The target was a lipoprotein, or possibly one domain of it, with this sequence: MKKVLLTIPILIILLSGCSNNDIYGSWEVVDNKNGECPVYYKFETVVKKENKEEIVQNLVEMQTTKNKDDLYKGSFVKNSNVYHIDYGNSFTSDQTLKVADGTLNVYFLTAEKLCTYKKK

Its site was a patch of strands and neighbouring loops, where aromatic side chains lay among polar groups. The binder was a helical minibinder of 66 residues, which started as: NPPPTQAEKLAKYREVKRLARQAQRRAGPGSDSPLGRRARQIEKIAFGFSFESLSAAEAELRRRLA

Folding the sequences together gives this model.
Amino acid sequence: MKKVLLTIPILIILLSGCSNNDIYGSWEVVDNKNGECPVYYKFETVVKKENKEEIVQNLVEMQTTKNKDDLYKGSFVKNSNVYHIDYGNSFTSDQTLKVADGTLNVYFLTAEKLCTYKKK
Amino acid sequence: NPPPTQAEKLAKYREVKRLARQAQRRAGPGSDSPLGRRARQIEKIAFGFSFESLSAAEAELRRRLA
């Protein structure tokens, strides 16, 4: 088996899976549960060319409050059904993301907490 | 070492919240000190922490409370 198959299918599968899951875009919280849900998410993929290679970056923005100074920016990877987000400064987050009926459901695995979002 | 169980993750989360509240009490309610601000932030966002971030927050809070 060619090693190219292992590398290329993984990258292609991630890009193809993203087109079907509709997590990308900007999301506003339906009910922030007294400040226990982030009020905003944005997910995006950016393709950057570096040394004639294409590098895919999976980016996320999150706000904990309506104060724009409470904005966190990070990157994410998907492992099975779990998204691991790294915001830097020893802040990492593990959650599942599911889009259904125009709604993003974010389930925080450690705290077992569900937060629900509408597309902005 | 085996990875933490879900029960261990949830227990760590609850402990971090307890320590954050303790640090806030030490700093004074509504304190604008670095400890007060950090502990208040941790309490509010700890629900989103991975286990690694919970462990780091626990260590930080215990060091400051020692």

At the outset, the binder's helix 1 lay against target Leu109 to Glu112, and helix 2 reached target Tyr72, Phe91 and Phe108. The following loop and the start of helix 3 ran beside target Ser90 to Asp94. All structures and all gains or losses in binding were computed predictions, with no measurement to confirm them.

The first design changed Ser53 to Asn in helix 3, where the serine hydrogen-bonded to the backbone of target Ser90 and Thr92 and to the Thr92 side chain. It ranked lower than the start, which remained the reference. No reliable pose emerged, but the longer amide probably could not reproduce the hydroxyl's close-range bonds.

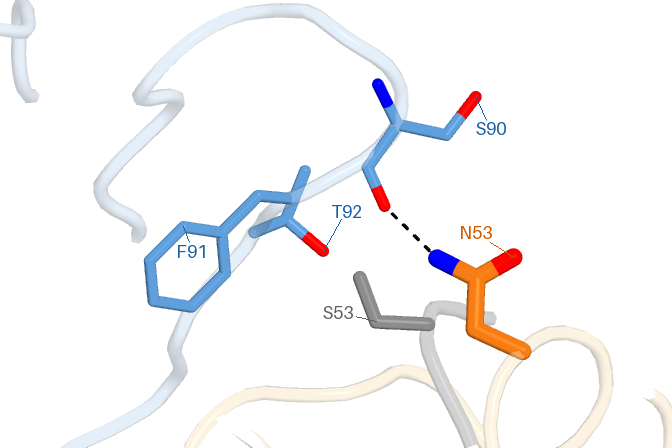
Ser53 to Asn is shown with the old side chain in gray, the new one in orange, and target Ser90, Phe91 and Thr92 in blue. Dashes in these pictures mark polar contacts in a single prediction; a bond that most other predictions lack is treated as absent in the text.

In helix 2, Ile45 to His replaced a side chain that rested on target Phe91. This design was far inferior by the score. Its placement on the target was uncertain, though a polar ring would plausibly be a poor substitute for an aliphatic group against phenylalanine.

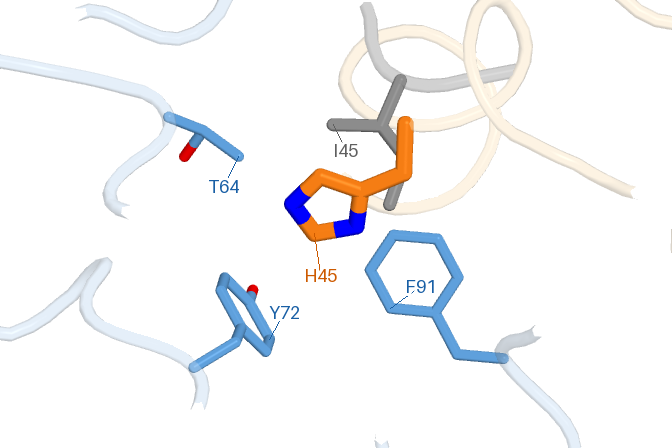
Ile45 to His is shown near target Thr64, Tyr72 and Phe91.

Phe49 to Met altered the binder's loop, where the ring touched target Phe91 and the backbone hydrogen-bonded to target Thr110. The design ranked far higher and became the reference. Met49 stayed against Phe91 without that backbone bond, and binder Leu54 left Thr110. Helix 1 meanwhile engaged more fully: Gln6 bonded to the backbone of target Thr110, Lys9 lay against the same residue, and Leu10 reached target Glu112. The slimmer, flexible methionine may have let the whole binder settle differently.

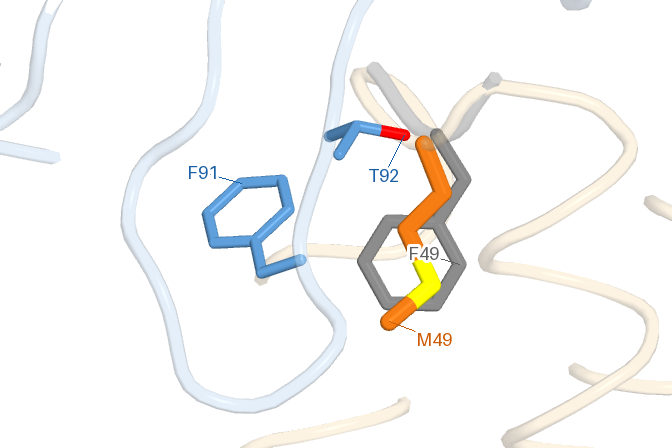
Phe49 to Met appears beside target Phe91 and Thr92.

With Met49 carried forward, the next replacement was Ser50 to Pro. This loop serine paired backbone to backbone with target Thr92, bonded to its side chain, and touched target Ser93. The design fell far lower in rank and gave no dependable pose. Proline has neither an amide hydrogen nor a hydroxyl, and it restricts the backbone, so it probably disrupted the pairing with the strand.

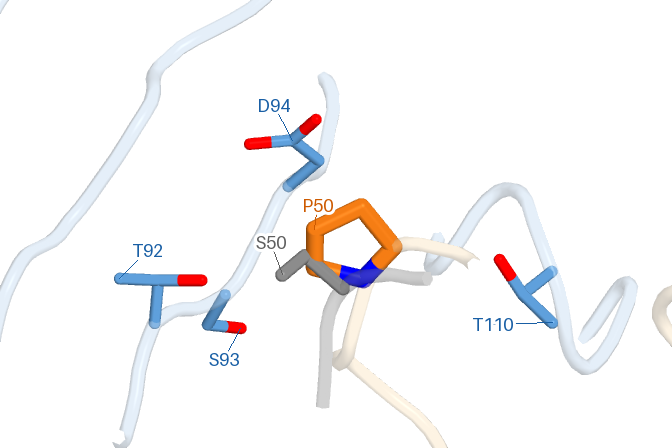
Ser50 to Pro is drawn with target Thr92, Ser93, Asp94 and Thr110.

Lys9 to Thr shortened a helix 1 residue lying against target Thr110. By the score, the result was inferior to the reference. Thr9 kept that contact and others formed elsewhere, but binder Leu10 came away from target Ala111. That loss, or threonine's weak preference for helices, may have outweighed the additions.

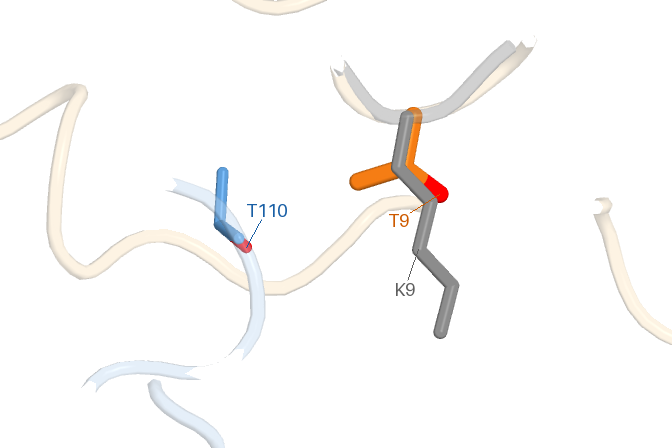
Lys9 to Thr is shown next to target Thr110.

Met49 to Tyr put an aromatic ring where the methionine met target Phe91. It ranked lower. Tyr49 touched Phe91 and recovered the backbone bond to target Thr110, while the helix 1 contacts that had arrived with methionine disappeared. The resemblance to Phe49 suggested that a ring here held the binder in a position less suited to helix 1.

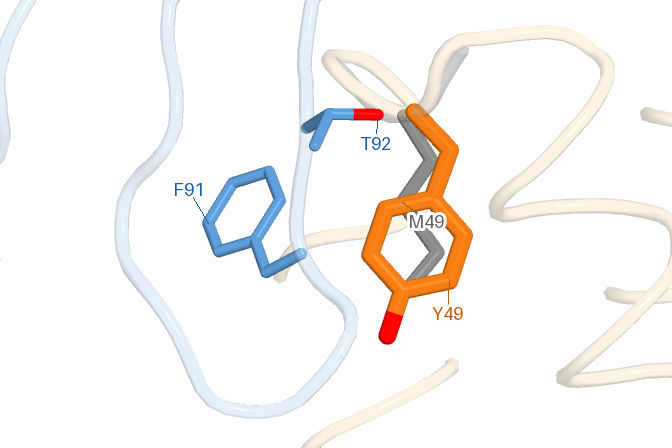
Met49 to Tyr appears with target Phe91 and Thr92.

Ile45 to Phe enlarged a side chain that, in the reference, contacted target Tyr72 and Phe91. The design ranked far lower. The ring kept those partners and also reached target Met62 and Tyr87, and binder Arg38 and Gln41 gained contacts. However, the hydrogen bonds from Gln41 to target Tyr72 and from binder Ser53 to the target Thr92 side chain were lost. The extra bulk seemingly added packing at the expense of polar geometry.

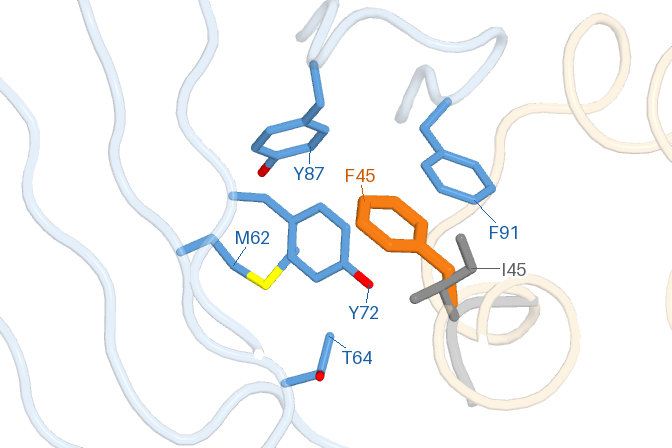
Ile45 to Phe is drawn among target Met62, Thr64, Tyr72, Tyr87 and Phe91.

Ser53 to Gly removed the hydroxyl that bonded to target Ser90 and Thr92. This proved far inferior by the score. Glycine only grazed those residues, and in helix 1, Lys9 lost target Thr110 and Leu10 lost target Glu112. Taken with the asparagine result, this pointed to a need for a small hydrogen-bonding side chain, although glycine may also have loosened helix 3.

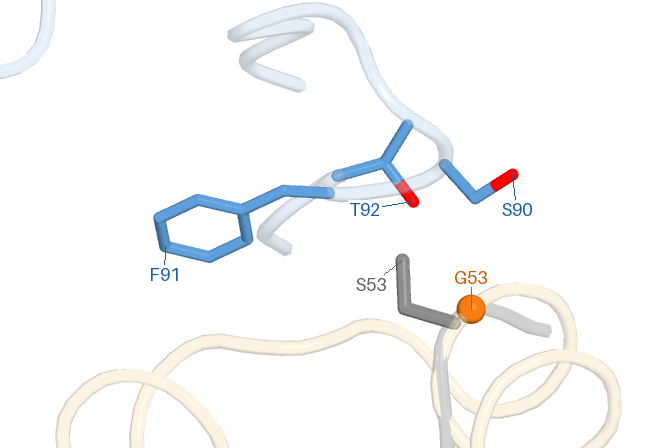
Ser53 to Gly is shown by target Ser90, Phe91 and Thr92.

Another design, Met49 to Leu, exchanged the residue on target Phe91 for a branched one of similar size. It ranked far lower than the reference. Leucine still lay against Phe91 and nothing else was gained or lost, so the contacts did not explain the drop.

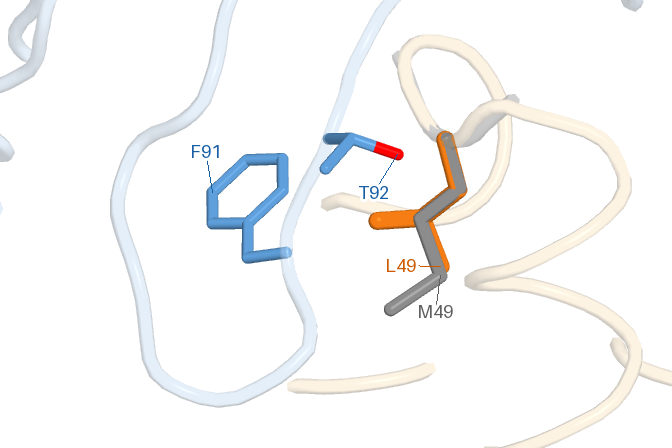
Met49 to Leu is seen alongside target Phe91 and Thr92.

Met49 to Arg brought a long, positively charged side chain to the same contact with target Phe91. The outcome was far inferior by the score, and the binder could not be placed with confidence. A likely difficulty was the cost of drawing a charged group out of water into a spot that suited methionine.

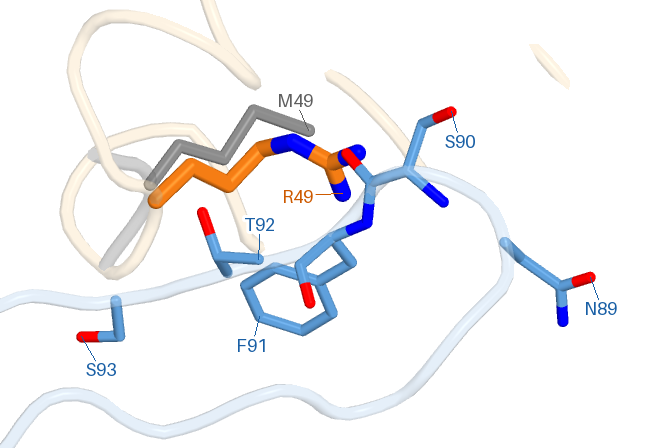
Met49 to Arg is laid onto the earlier design's pose, with target Asn89 through Ser93.

Back in helix 1, Tyr13 to Phe took the hydroxyl off a ring that leaned on target Ala111 and Lys113. The design ranked lower. Phe13 retained Ala111 but no longer reached Lys113, which suggested that the polar tip of tyrosine made a useful contact with the lysine.

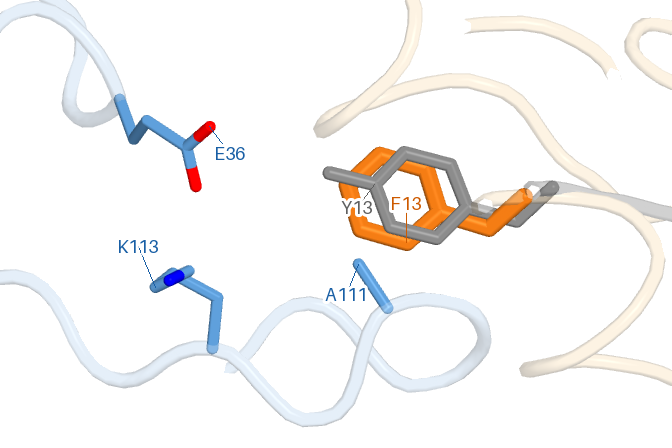
Tyr13 to Phe appears with target Glu36, Ala111 and Lys113.

Gly48 to Met added a side chain at the end of helix 2, where glycine had offered only a backbone hydrogen bond to target Ser93. Superior by the score, this design became the reference. Met48 preserved the bond and nestled against target Met62, Phe91 and Phe108. Covering that hydrophobic patch probably more than compensated for binder Ile45 leaving target Tyr72 and binder Ser53 trading its bond to the target Thr92 side chain for simple packing.

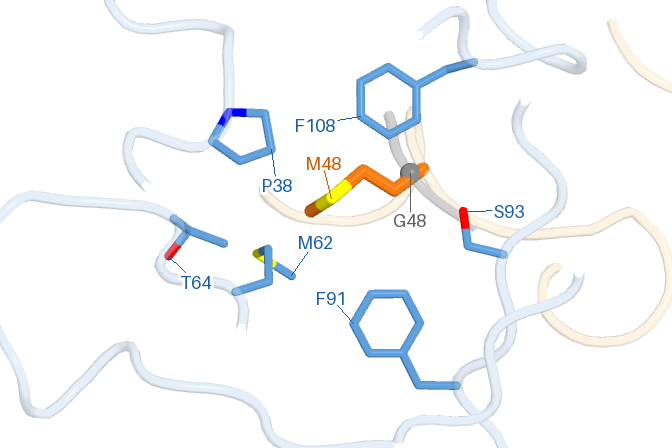
Gly48 to Met is drawn among target Pro38, Met62, Thr64, Phe91, Ser93 and Phe108.

On the binder now carrying Met48 and Met49, Gln6 to Leu replaced a helix 1 amide that hydrogen-bonded to target Glu112 and to the backbone of target Leu109 and Thr110. It ranked lower. Leu6 merely brushed Leu109 and Glu112, presumably because a hydrocarbon side chain had nothing to offer their polar groups.

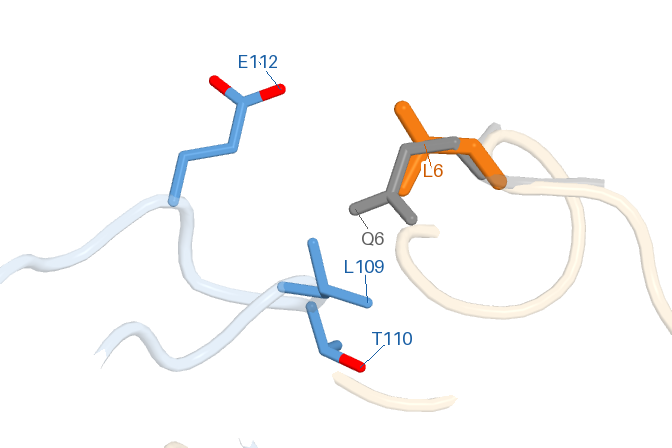
Gln6 to Leu is shown facing target Leu109, Thr110 and Glu112.

Met48 to Asn placed a shorter, polar residue where methionine contacted target Met62, Phe91 and Phe108. The score marked it as inferior. Asn48 kept Phe91, Phe108 and the backbone bond to target Ser93, and added a side-chain bond to that serine, but it fell short of Met62. The new hydrogen bond apparently could not replace the nonpolar reach of methionine.

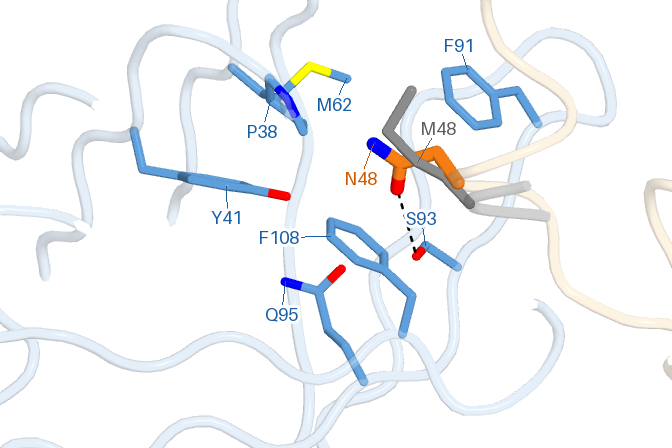
Met48 to Asn appears with nearby target residues, including Met62, Phe91, Ser93 and Phe108.

Phe47 to Pro, near the end of helix 2, removed a ring that sat against target Pro38, Phe108 and Lys113. The design ranked higher and was carried forward as the reference. Pro47 itself touched only target Glu36, but binder Tyr13 picked up target Lys113, Lys44 met target Thr65, and Ile45 returned to target Tyr72. Removing the ring may have let these residues approach more closely, and proline was perhaps tolerated because the helix was about to end.

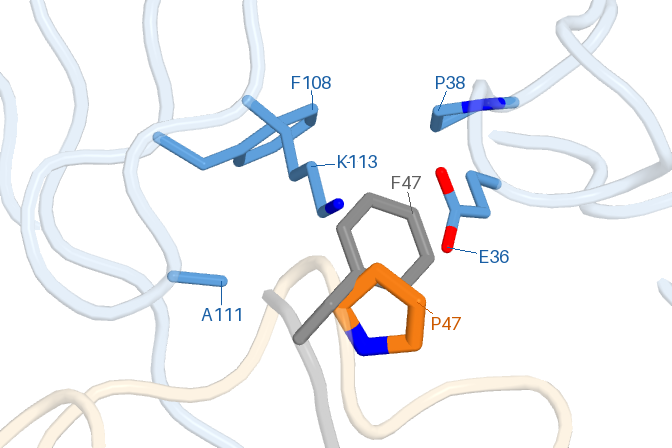
Phe47 to Pro is drawn with target Glu36, Pro38, Phe108, Ala111 and Lys113.

Ser50 to Thr added a methyl group to the loop residue that bonded to target Thr92 and lay against Ser93. The ranking was essentially unchanged, so the reference kept serine. Thr50 preserved the backbone pairing and the bond to the Thr92 side chain, which probably mattered most. It also reached target Asp94, while some other contacts lapsed, including the backbone bond from binder Phe51 to target Thr110.

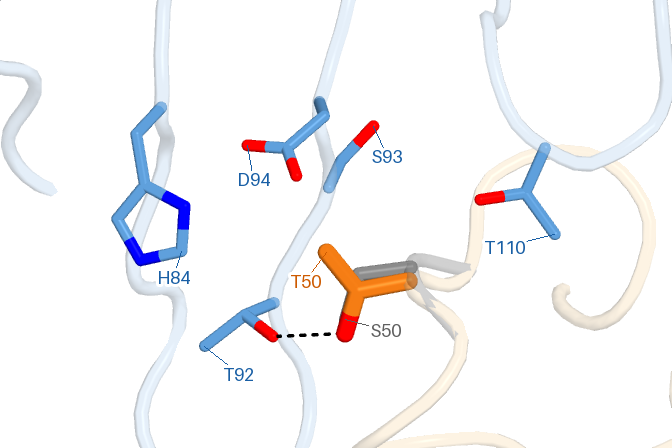
Ser50 to Thr is shown near target His84, Thr92, Ser93, Asp94 and Thr110.

Met49 to Asn set a small amide in place of the methionine resting on target Phe91. This design ranked lower. Asn49 still touched Phe91, leaving no clear explanation in the contacts, though a polar group would be expected to pack less favorably on that ring.

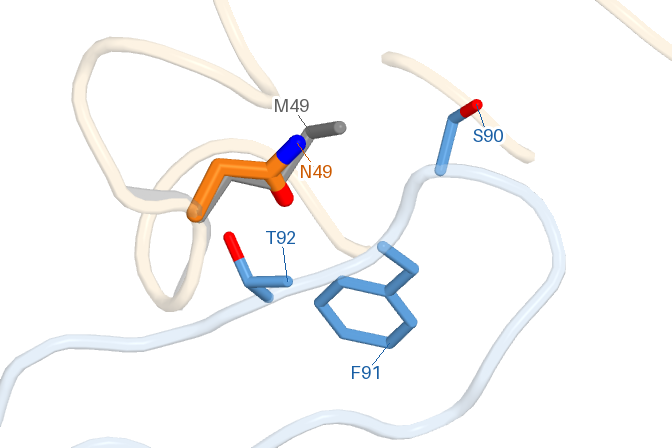
Met49 to Asn appears beside target Ser90, Phe91 and Thr92.

The best design overall combined Phe47 to Pro, Gly48 to Met and Phe49 to Met. It ranked far higher than the start and had a confidently predicted interface. Its sequence was: NPPPTQAEKLAKYREVKRLARQAQRRAGPGSDSPLGRRARQIEKIAPMMSFESLSAAEAELRRRLA

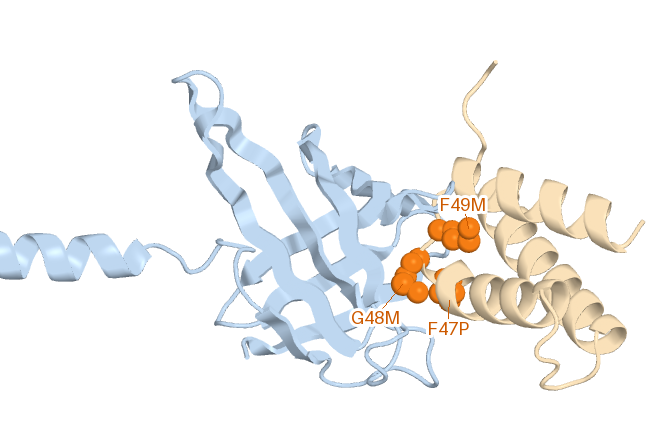
The whole final complex is shown with the target in pale blue, the binder in pale orange, and the side chains that differ from the start as orange spheres.

For this target, the predictions favored a hydrophobic centre of aliphatic side chains around target Phe91. Binder position 48 did best with methionine, long enough to reach target Met62 as well as Phe91 and Phe108. Position 49 also preferred methionine, over the aromatic, branched, polar and charged alternatives tried, and position 45 preferred isoleucine to either ring. At position 47, compact proline was favored over phenylalanine.

Around that centre, the predictions favored well-placed polar groups: serine or threonine at position 50, with its backbone free to pair with target Thr92; serine at 53; and glutamine at 6, bonding to the target's loop backbone and Glu112. Lys9 and Tyr13 were also worth keeping in helix 1. The replacements to avoid were proline at 50, a ring at 45, leucine or arginine at 49, and those that stripped the hydrogen-bonding groups from 6 or 53. Added contacts alone did not ensure better predicted binding, since designs that gained them could still rank lower.